Substitutions in a nanobody against a DUF4180 domain-containing protein

The surface covered by the starting nanobody lay on two helices of the target, a DUF4180 domain-containing protein from Nocardiaceae, and on the loops following them. It combined aromatic and aliphatic side chains with a few charged ones. All structures and binding outcomes described here came from computational prediction, and none was measured.

Target sequence: MTTFQPTTKGDELMVYDDTGDPVEALDAIGATWGHEVAAVAIPISRLPPGFLDLSTGVAGEYLQKMVQYKVLIAIVGDISTEVGRSEPLAAFVRESNRGRHVWFVNTVDDVHARVA

Starting nanobody sequence: QVQLVESGGGLVQAGGSLRLSCAASGYTGGILIRGWFRQAPGKEREGVAAMFTLDDVRLYADSVKGRFTISRDKGKNTVYLQMDSLKPEDTATYYCAAKITDDDFKITHQWGQGTQVTVSS

Backbone model:
């Protein structure tokens, strides 16, 4: 289930809850259809299996769709364990958070703060 | 300025078919997503079908899967919605819409004026 939360700028944050099957990239992009969406906030539990293991290519394929269709995605949740096990993931998270394509944040409130 | 023009609406009996058209003009960049929405009186607008132009992937609302088909005409900026096995519940104003990027990557969401579809029992 998704909700649309107003931002301070008048557009919307599309937020996935943490229950249900993994959400495919084009389904998430399609759900923004008809809304002025600043970002899609999606919990880690709703991402395809293998997403946080960069060697699988799952994150690369998923995030390439977001870039192609001009959708900013924020991945929500505590990934400190996974980051601690993988320097490639740690580097990817650090570099992603400096940009405006994909963010790794702990909470939906963090997403609201970043889009303000 | 981008313009989207719908046509093809009308009155049809349940079980019948209609084909909606949407012509796009006036854009300078690319169209990322094209699709159809509908809104019945007193209800929220809902997505019906979308076409992801870069992947040639099509998505449908569950309520119309197997009955509606989105397509496009190559060389013309027209998309179609073929609506078969129509039900009274499909009665609504149908809007075409597009997510468009221009040469400097600005995103624009454009809407057509709407066309009425009425399905009688």
């Amino acid at each position: 289930m998704t909700t649309f939360q107003p931002t301070t700028k008048g557009d919307e944050l599309m937020v996935y809850d943490d229950t249900g099957d993994p959400v495919e990239a084009l389904d998430a992009i399609g759900a923004t259809w008809g809304h002025e969406v600043a970002a899609v906030a999606i919990p880690i539990s709703r991402l395809p299996p293998g997403f946080l293991d960069l060697s699988t290519g799952v994150a690369g394929e998923y995030l390439q769709k977001m870039v192609q269709y001009k959708v900013l995605i924020a991945i929500v949740g505590d990934i400190s364990t996974e980051v601690g096990r993988s320097e490639p993931l740690a580097a990817f998270v650090r570099e992603s958070n400096r940009g405006r394509h994909v963010w790794f944040v702990n909470t939906v409130d963090d997403v609201h703060a970043r889009v303000a | 300025q981008v313009q989207l023009v719908e046509s093809g609406g009308g009155l049809v009996q349940a079980g019948g078919s209609l084909r909606l058209s949407c012509a796009a003009s006036g854009y300078t960049g690319g169209i990322l997503i094209r699709g159809w929405f509908r809104q019945a009186p007193g209800k929220e607008r809902e997505g019906v079908a979308a076409m992801f132009t870069l992947d040639d992937v099509r998505l449908y609302a569950d309520s119309v899967k197997g009955r509606f088909t989105i397509s496009r005409d190559k060389g013309k900026n027209t998309v179609y919605l073929q609506m078969d096995s129509l039900k009274p519940e499909d009665t609504a104003t149908y809007y075409c819409a597009a997510k468009i990027t221009d040469d400097d990557f600005k995103i624009t969401h454009q809407w057509g004026q709407g066309t009425q579809v009425t399905v009688s029992s």

Numbering runs sequentially along each chain and follows no antibody scheme. At the start, the binder's CDR2 lay against target Leu26, Ile29, Lys65, Gln68 and Tyr69, and its CDR1 touched Trp33, Tyr69 and Lys70. CDR3 and the framework together reached target Trp33, Gly34, Glu36, Tyr69 and Lys70. Each design made one substitution in the parent, meaning the best design up to that point, and was compared with it.

1. I33Y, in CDR1, gave a far poorer predicted binder. Binder Ile33 had packed against target Trp33 and Tyr69. The tyrosine kept those contacts and added a hydrogen bond to target Thr32, while binder Lys99 gained one to the backbone of target Lys70. These gains did not explain the result, though the ring may have been too bulky for the site. Ile33 stayed.

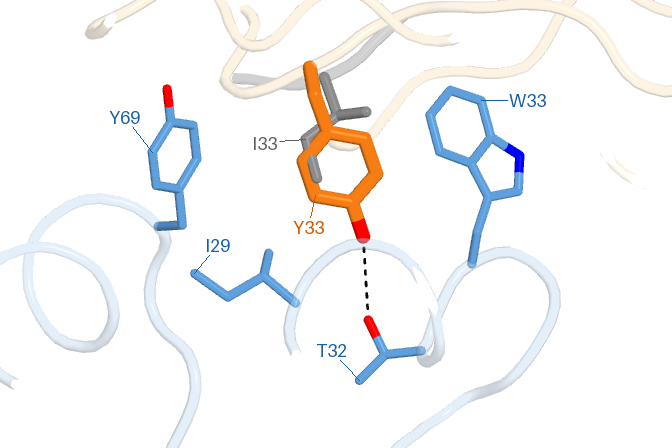
I33Y beside target Thr32, Trp33 and Tyr69, with the old side chain gray, the new one orange and the target's residues blue. In every panel, a dashed line is a polar contact in that particular model; a bond that most other predictions lack is treated as absent in the text.

2. With D55R, in CDR2, the nanobody was a poorer predicted binder. Binder Asp55 had formed a salt bridge with target Lys65 and a side-chain hydrogen bond to Tyr69. Arginine lost both, although it kept the packing and backbone hydrogen bond and gained a hydrogen bond to target Gln68. Losing the carboxylate and placing a positive charge beside a lysine probably accounted for the decline. Asp55 was retained.

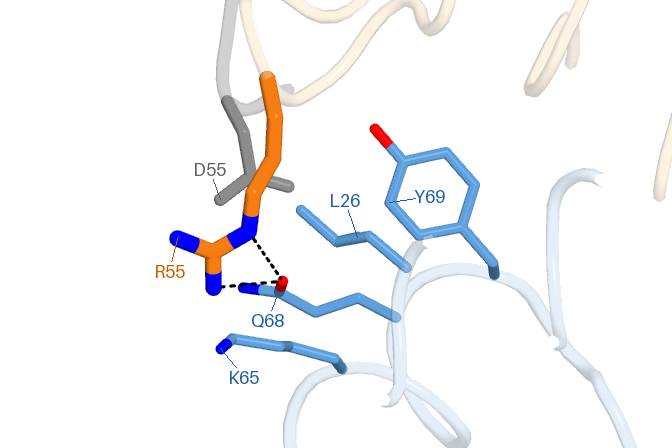
D55R with target Leu26, Lys65, Gln68 and Tyr69.

3. I33L made a predicted binder comparable to the parent. Leucine rested on target Trp33 and Tyr69 as isoleucine had, and binder Leu59 picked up contact with target Gly30. The site appeared to accept an aliphatic side chain of the same size with different branching. The substitution was not carried forward.

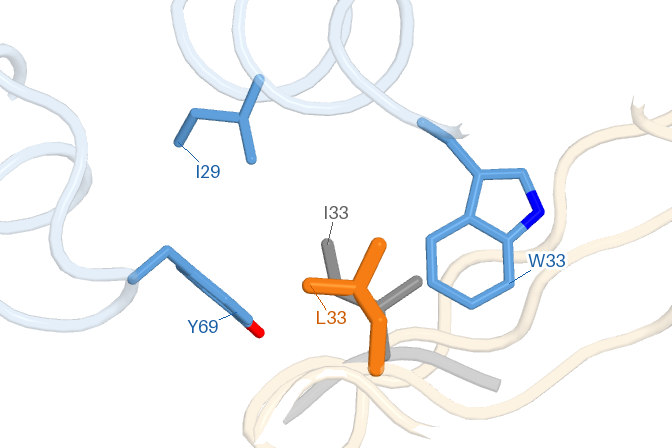
I33L with target Ile29, Trp33 and Tyr69.

4. A better predicted binder came from L54F, in CDR2. Like the leucine, binder Phe54 packed against target Gln68 and Tyr69 and hydrogen-bonded to Tyr69 through its backbone. Elsewhere, binder Leu59 gained contact with target Gly30, and binder Val57 lost its packing on target Leu26. With its partners unchanged, the flat ring may simply have covered this part of the helix more fully. This design became the parent.

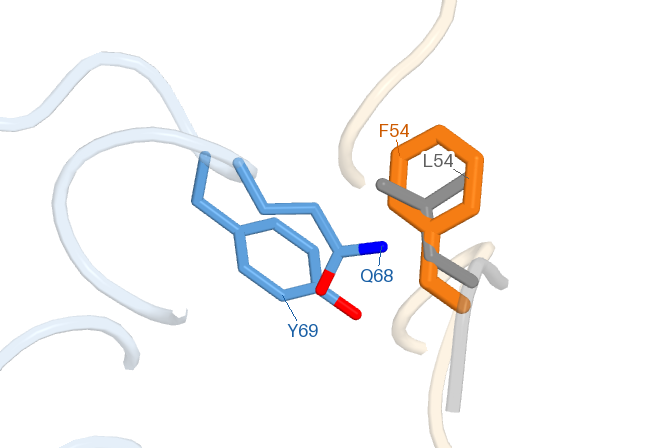
L54F with target Gln68 and Tyr69.

5. F54Y was neither a better nor a poorer predicted binder. Tyrosine reproduced the packing on target Gln68 and Tyr69 and the backbone hydrogen bond, but its hydroxyl found no partner on the target. The aromatic ring common to both residues seemed to be what mattered. The parent kept Phe54.

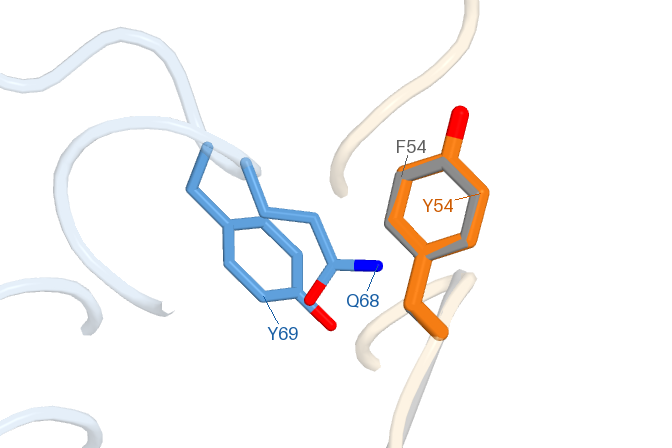
F54Y with target Gln68 and Tyr69.

6. The conservative substitution D55E produced a poorer predicted binder. Glutamate preserved the salt bridge with target Lys65, the packing on Leu26 and Tyr69, and the backbone hydrogen bond. It lost the side-chain hydrogen bond to target Tyr69, as arginine had. Negative charge alone therefore seemed insufficient, and the shorter aspartate probably had the reach to engage lysine and tyrosine together. Asp55 remained.

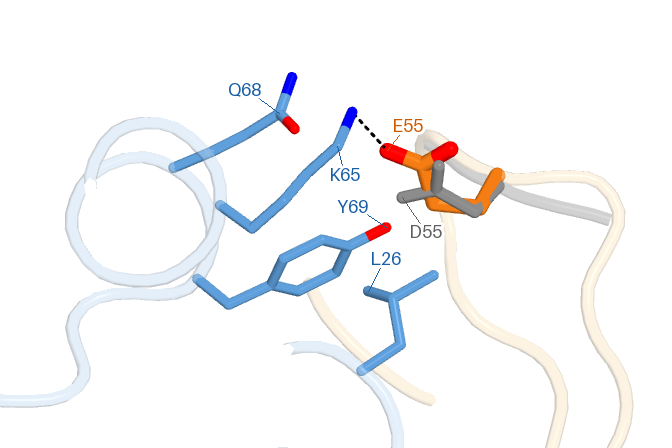
D55E with target Leu26, Lys65, Gln68 and Tyr69.

7. F52W, in CDR2, was a much poorer predicted binder. Binder Phe52 had sat among target Leu26, Ile29, Gly30 and Tyr69, touching both helices. Tryptophan lost Leu26 while keeping the others, and binder Leu59 came away from target Gly30. The larger indole probably could not settle into a hydrophobic site that fitted a phenyl ring. Phe52 was kept.

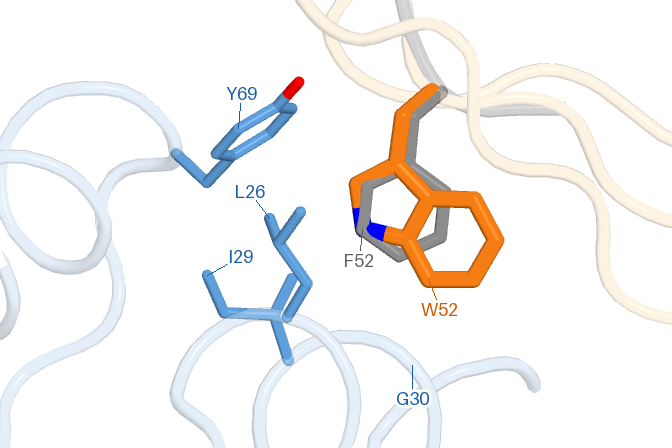
F52W with target Leu26, Ile29, Gly30 and Tyr69.

8. Introducing V57Y into CDR2 yielded a better predicted binder. Binder Val57 had only grazed target Leu26, whereas tyrosine packed against Leu26 and Asp27 and hydrogen-bonded to Asp27. Binder Asp55 also gained packing on target Lys65, and binder Leu59 on target Trp33. The longer side chain apparently bridged a gap, offering a ring to the leucine and a polar tip to the aspartate. The new parent carried Phe54 and Tyr57.

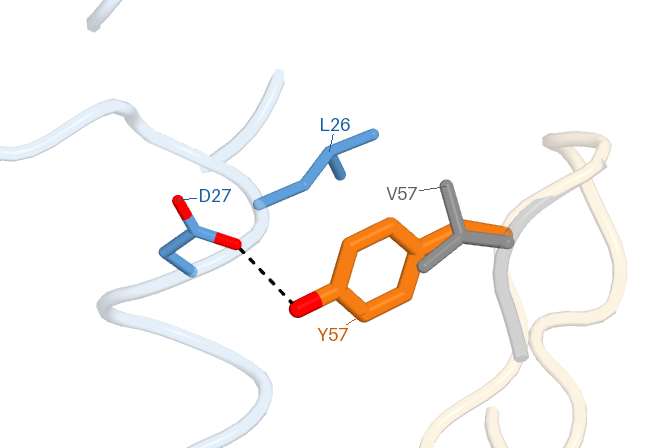
V57Y with target Leu26 and Asp27.

9. F105V, in CDR3, left the nanobody about as good a predicted binder as before. Binder Phe105 had leaned on target Lys70, and valine made no lasting contact with the target. That packing evidently contributed little. The parent was unchanged.

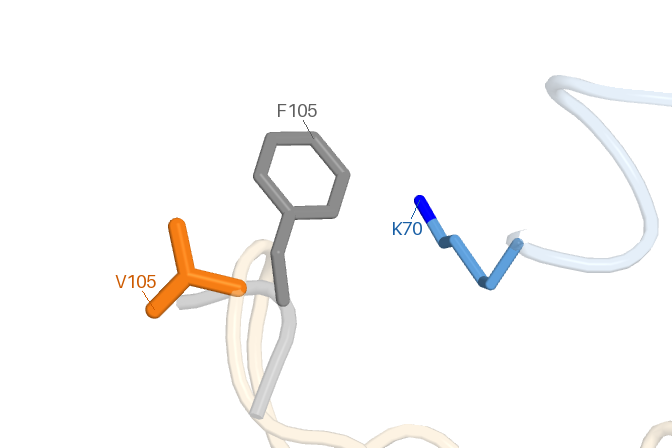
F105V with target Lys70.

10. The design carrying F54S was a poorer predicted binder. Serine kept the backbone hydrogen bond to target Tyr69 and added a hydrogen bond to Gln68, but gave up the ring's packing against both. Binder Asp55 also lost packing on target Lys65. A small polar side chain seemed unable to make up for the surface that phenylalanine had covered, so Phe54 stayed.

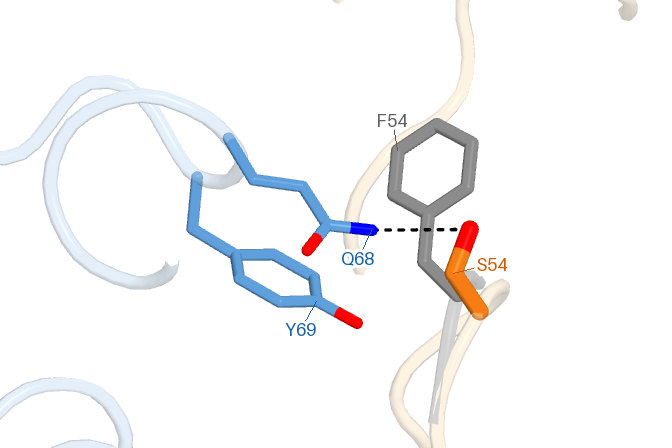
F54S with target Gln68 and Tyr69.

11. K106S, in CDR3, gave an essentially equivalent predicted binder. Neither lysine nor serine held a persistent target contact here, which fitted the lack of change. Binder Lys99 gained a hydrogen bond to the backbone of target Lys70, and binder Leu59 lost contact with target Trp33. Lys106 was retained.

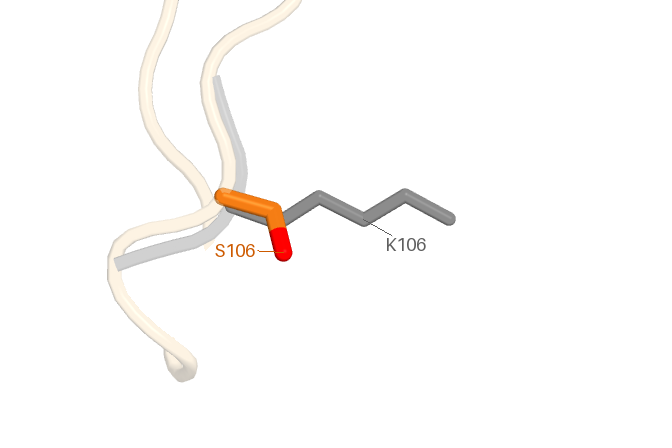
K106S, with no target residue near enough to be drawn.

12. K99Q, in CDR3, made the nanobody a better predicted binder. Binder Lys99 had hydrogen-bonded to the backbone of target Tyr69, while glutamine bonded to Thr32 and packed against Trp33. Binder Lys106 now formed a salt bridge with target Asp11 and touched Ala38, and binder Ile107 moved from target Lys70 to Thr32. Binder Ile33 lost packing on target Tyr69, as did binder Asp55 on target Lys65. The shorter, neutral amide may have let CDR3 settle more favorably, so the gain could have arisen across the loop. This design became the parent.

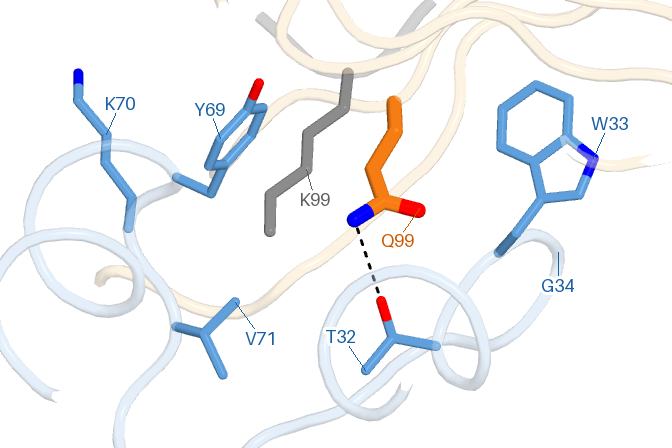
K99Q with target Thr32, Trp33, Gly34, Tyr69, Lys70 and Val71.

13. With T108I, in CDR3, the design was much the same as a predicted binder. Binder Thr108 had barely brushed target Glu36, and isoleucine found no stable contact. The added hydrophobic surface apparently had nothing to pack against, and Thr108 stayed.

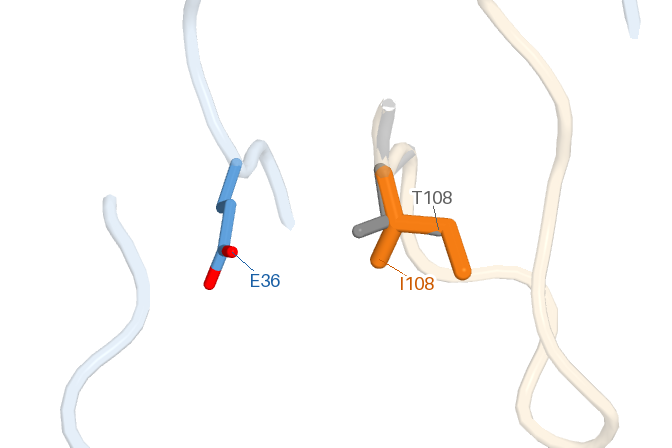
T108I with target Glu36.

14. I33D resulted in a far poorer predicted binder. Binder Ile33 had packed against target Trp33, which aspartate scarcely reached. Packing was also lost between binder Tyr57 and target Asp27, binder Gln99 and target Trp33, and binder Lys106 and target Ala38, although binder Asp55 regained it on target Lys65. A charge in this nonpolar site was probably costly and may have unsettled its surroundings. Ile33 was kept.

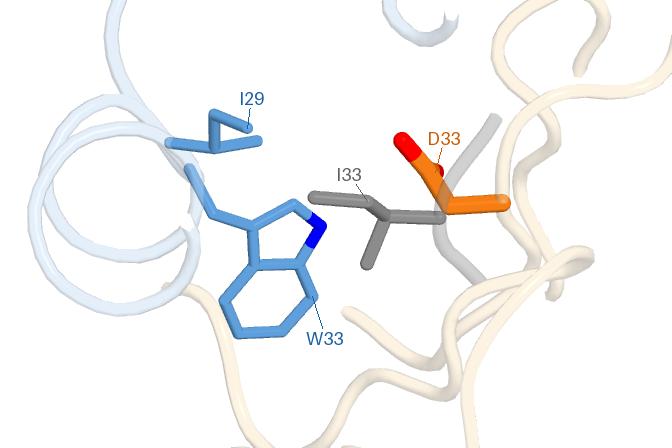
I33D with target Ile29 and Trp33.

15. F54I was a poorer predicted binder than the parent. Isoleucine retained the packing on target Gln68 and Tyr69 and the backbone hydrogen bond. Binder Phe105 gained contact with target Val67, Val71 and Leu72, while binder Leu59 left target Trp33 and binder Lys106 left target Ala38. The local contacts did not explain the decline, but it agreed with a preference for an aromatic ring over an aliphatic side chain. Phe54 remained.

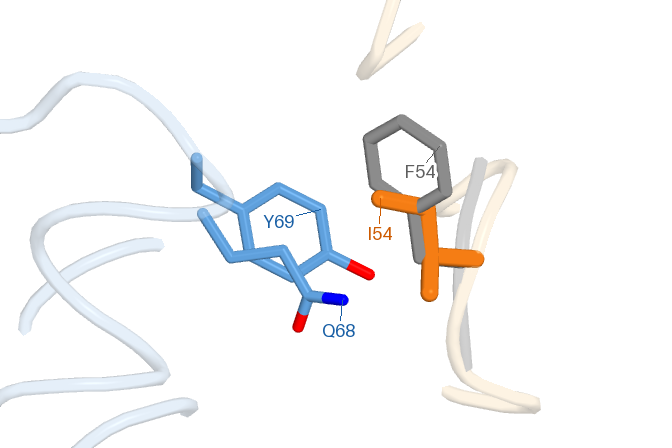
F54I with target Gln68 and Tyr69.

16. A poorer predicted binder followed from A98Y, at the base of CDR3. Binder Ala98 had been in marginal contact with target Trp33, and tyrosine made no sustained target contact. Binder Phe105 gained packing on target Val71 and Leu72, while binder Lys106 lost it on target Ala38. The effect was probably indirect, with the bulky ring altering how the loop sat. Ala98 was retained.

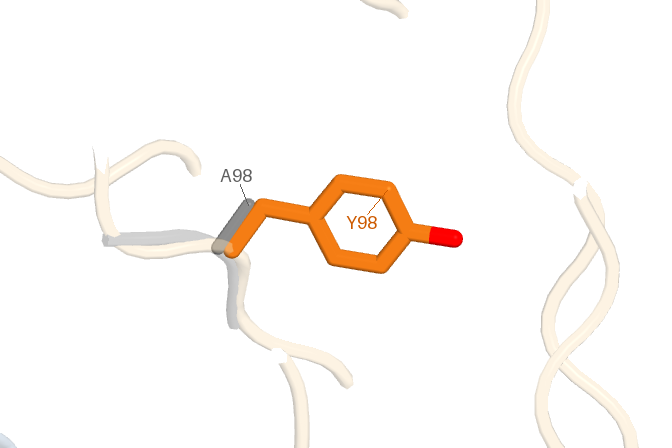
A98Y, with no target residue within drawing range.

17. L32V, in CDR1, gave a predicted binder on a par with the parent. Binder Leu32 had touched target Tyr69 and Lys70, and the shorter valine reached only Tyr69. Binder Asp103 gained a salt bridge with target Lys70, and binder Phe105 packed on target Val67 and Val71. Binder Lys106 lost target Asp11 and Ala38, and binder Tyr57 lost packing on target Asp27. These gains and losses may have offset one another, and Leu32 stayed.

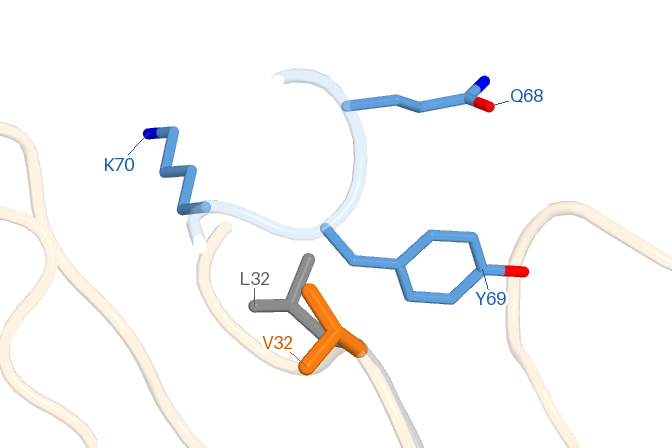
L32V with target Gln68, Tyr69 and Lys70.

The best design overall was design 12, which carried L54F, V57Y and K99Q. It was a far better predicted binder than the starting nanobody, and its interface was modelled with confidence.

Final nanobody sequence: QVQLVESGGGLVQAGGSLRLSCAASGYTGGILIRGWFRQAPGKEREGVAAMFTFDDYRLYADSVKGRFTISRDKGKNTVYLQMDSLKPEDTATYYCAAQITDDDFKITHQWGQGTQVTVSS

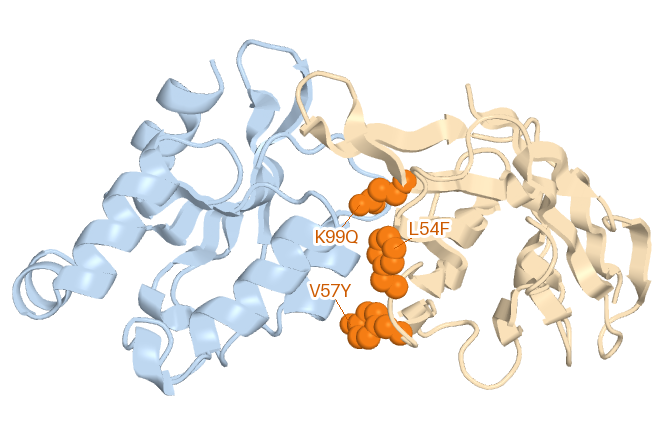
The whole final complex, with the target pale blue, the binder pale orange and the side chains that differ from the start as orange spheres.

The predictions favored a binder built around target Trp33 and Tyr69. In the final model, binder Ile33, Phe37, Ala50, Leu59, Ala97, Gln99 and His109 gathered around Trp33, while binder Leu32, Phe52, Phe54 and Asp55 covered Tyr69. Binder position 33 called for a medium aliphatic side chain, isoleucine or leucine. Position 52 preferred phenylalanine to tryptophan between the target's helices, and position 54 did best with an aromatic ring, phenylalanine or tyrosine, against target Gln68 and Tyr69.

Around this packing, the predictions favored polar side chains of suitable reach: aspartate at binder position 55 for target Lys65 and Tyr69, tyrosine at 57 for target Leu26 and Asp27, and glutamine at 99 for target Thr32 and Trp33. The substitutions tried at binder positions 32, 105, 106 and 108 made little difference, although Lys106 was tested before it reached target Asp11.

The changes to avoid, according to the predictions, were extra bulk at binder positions 33, 52 and 98, an acidic residue at 33, a longer or positively charged side chain at 55, and loss of the ring at 54. New hydrogen bonds appeared in several poorer predicted binders, which suggested that on this surface they could not compensate for a side chain of unsuitable size or charge.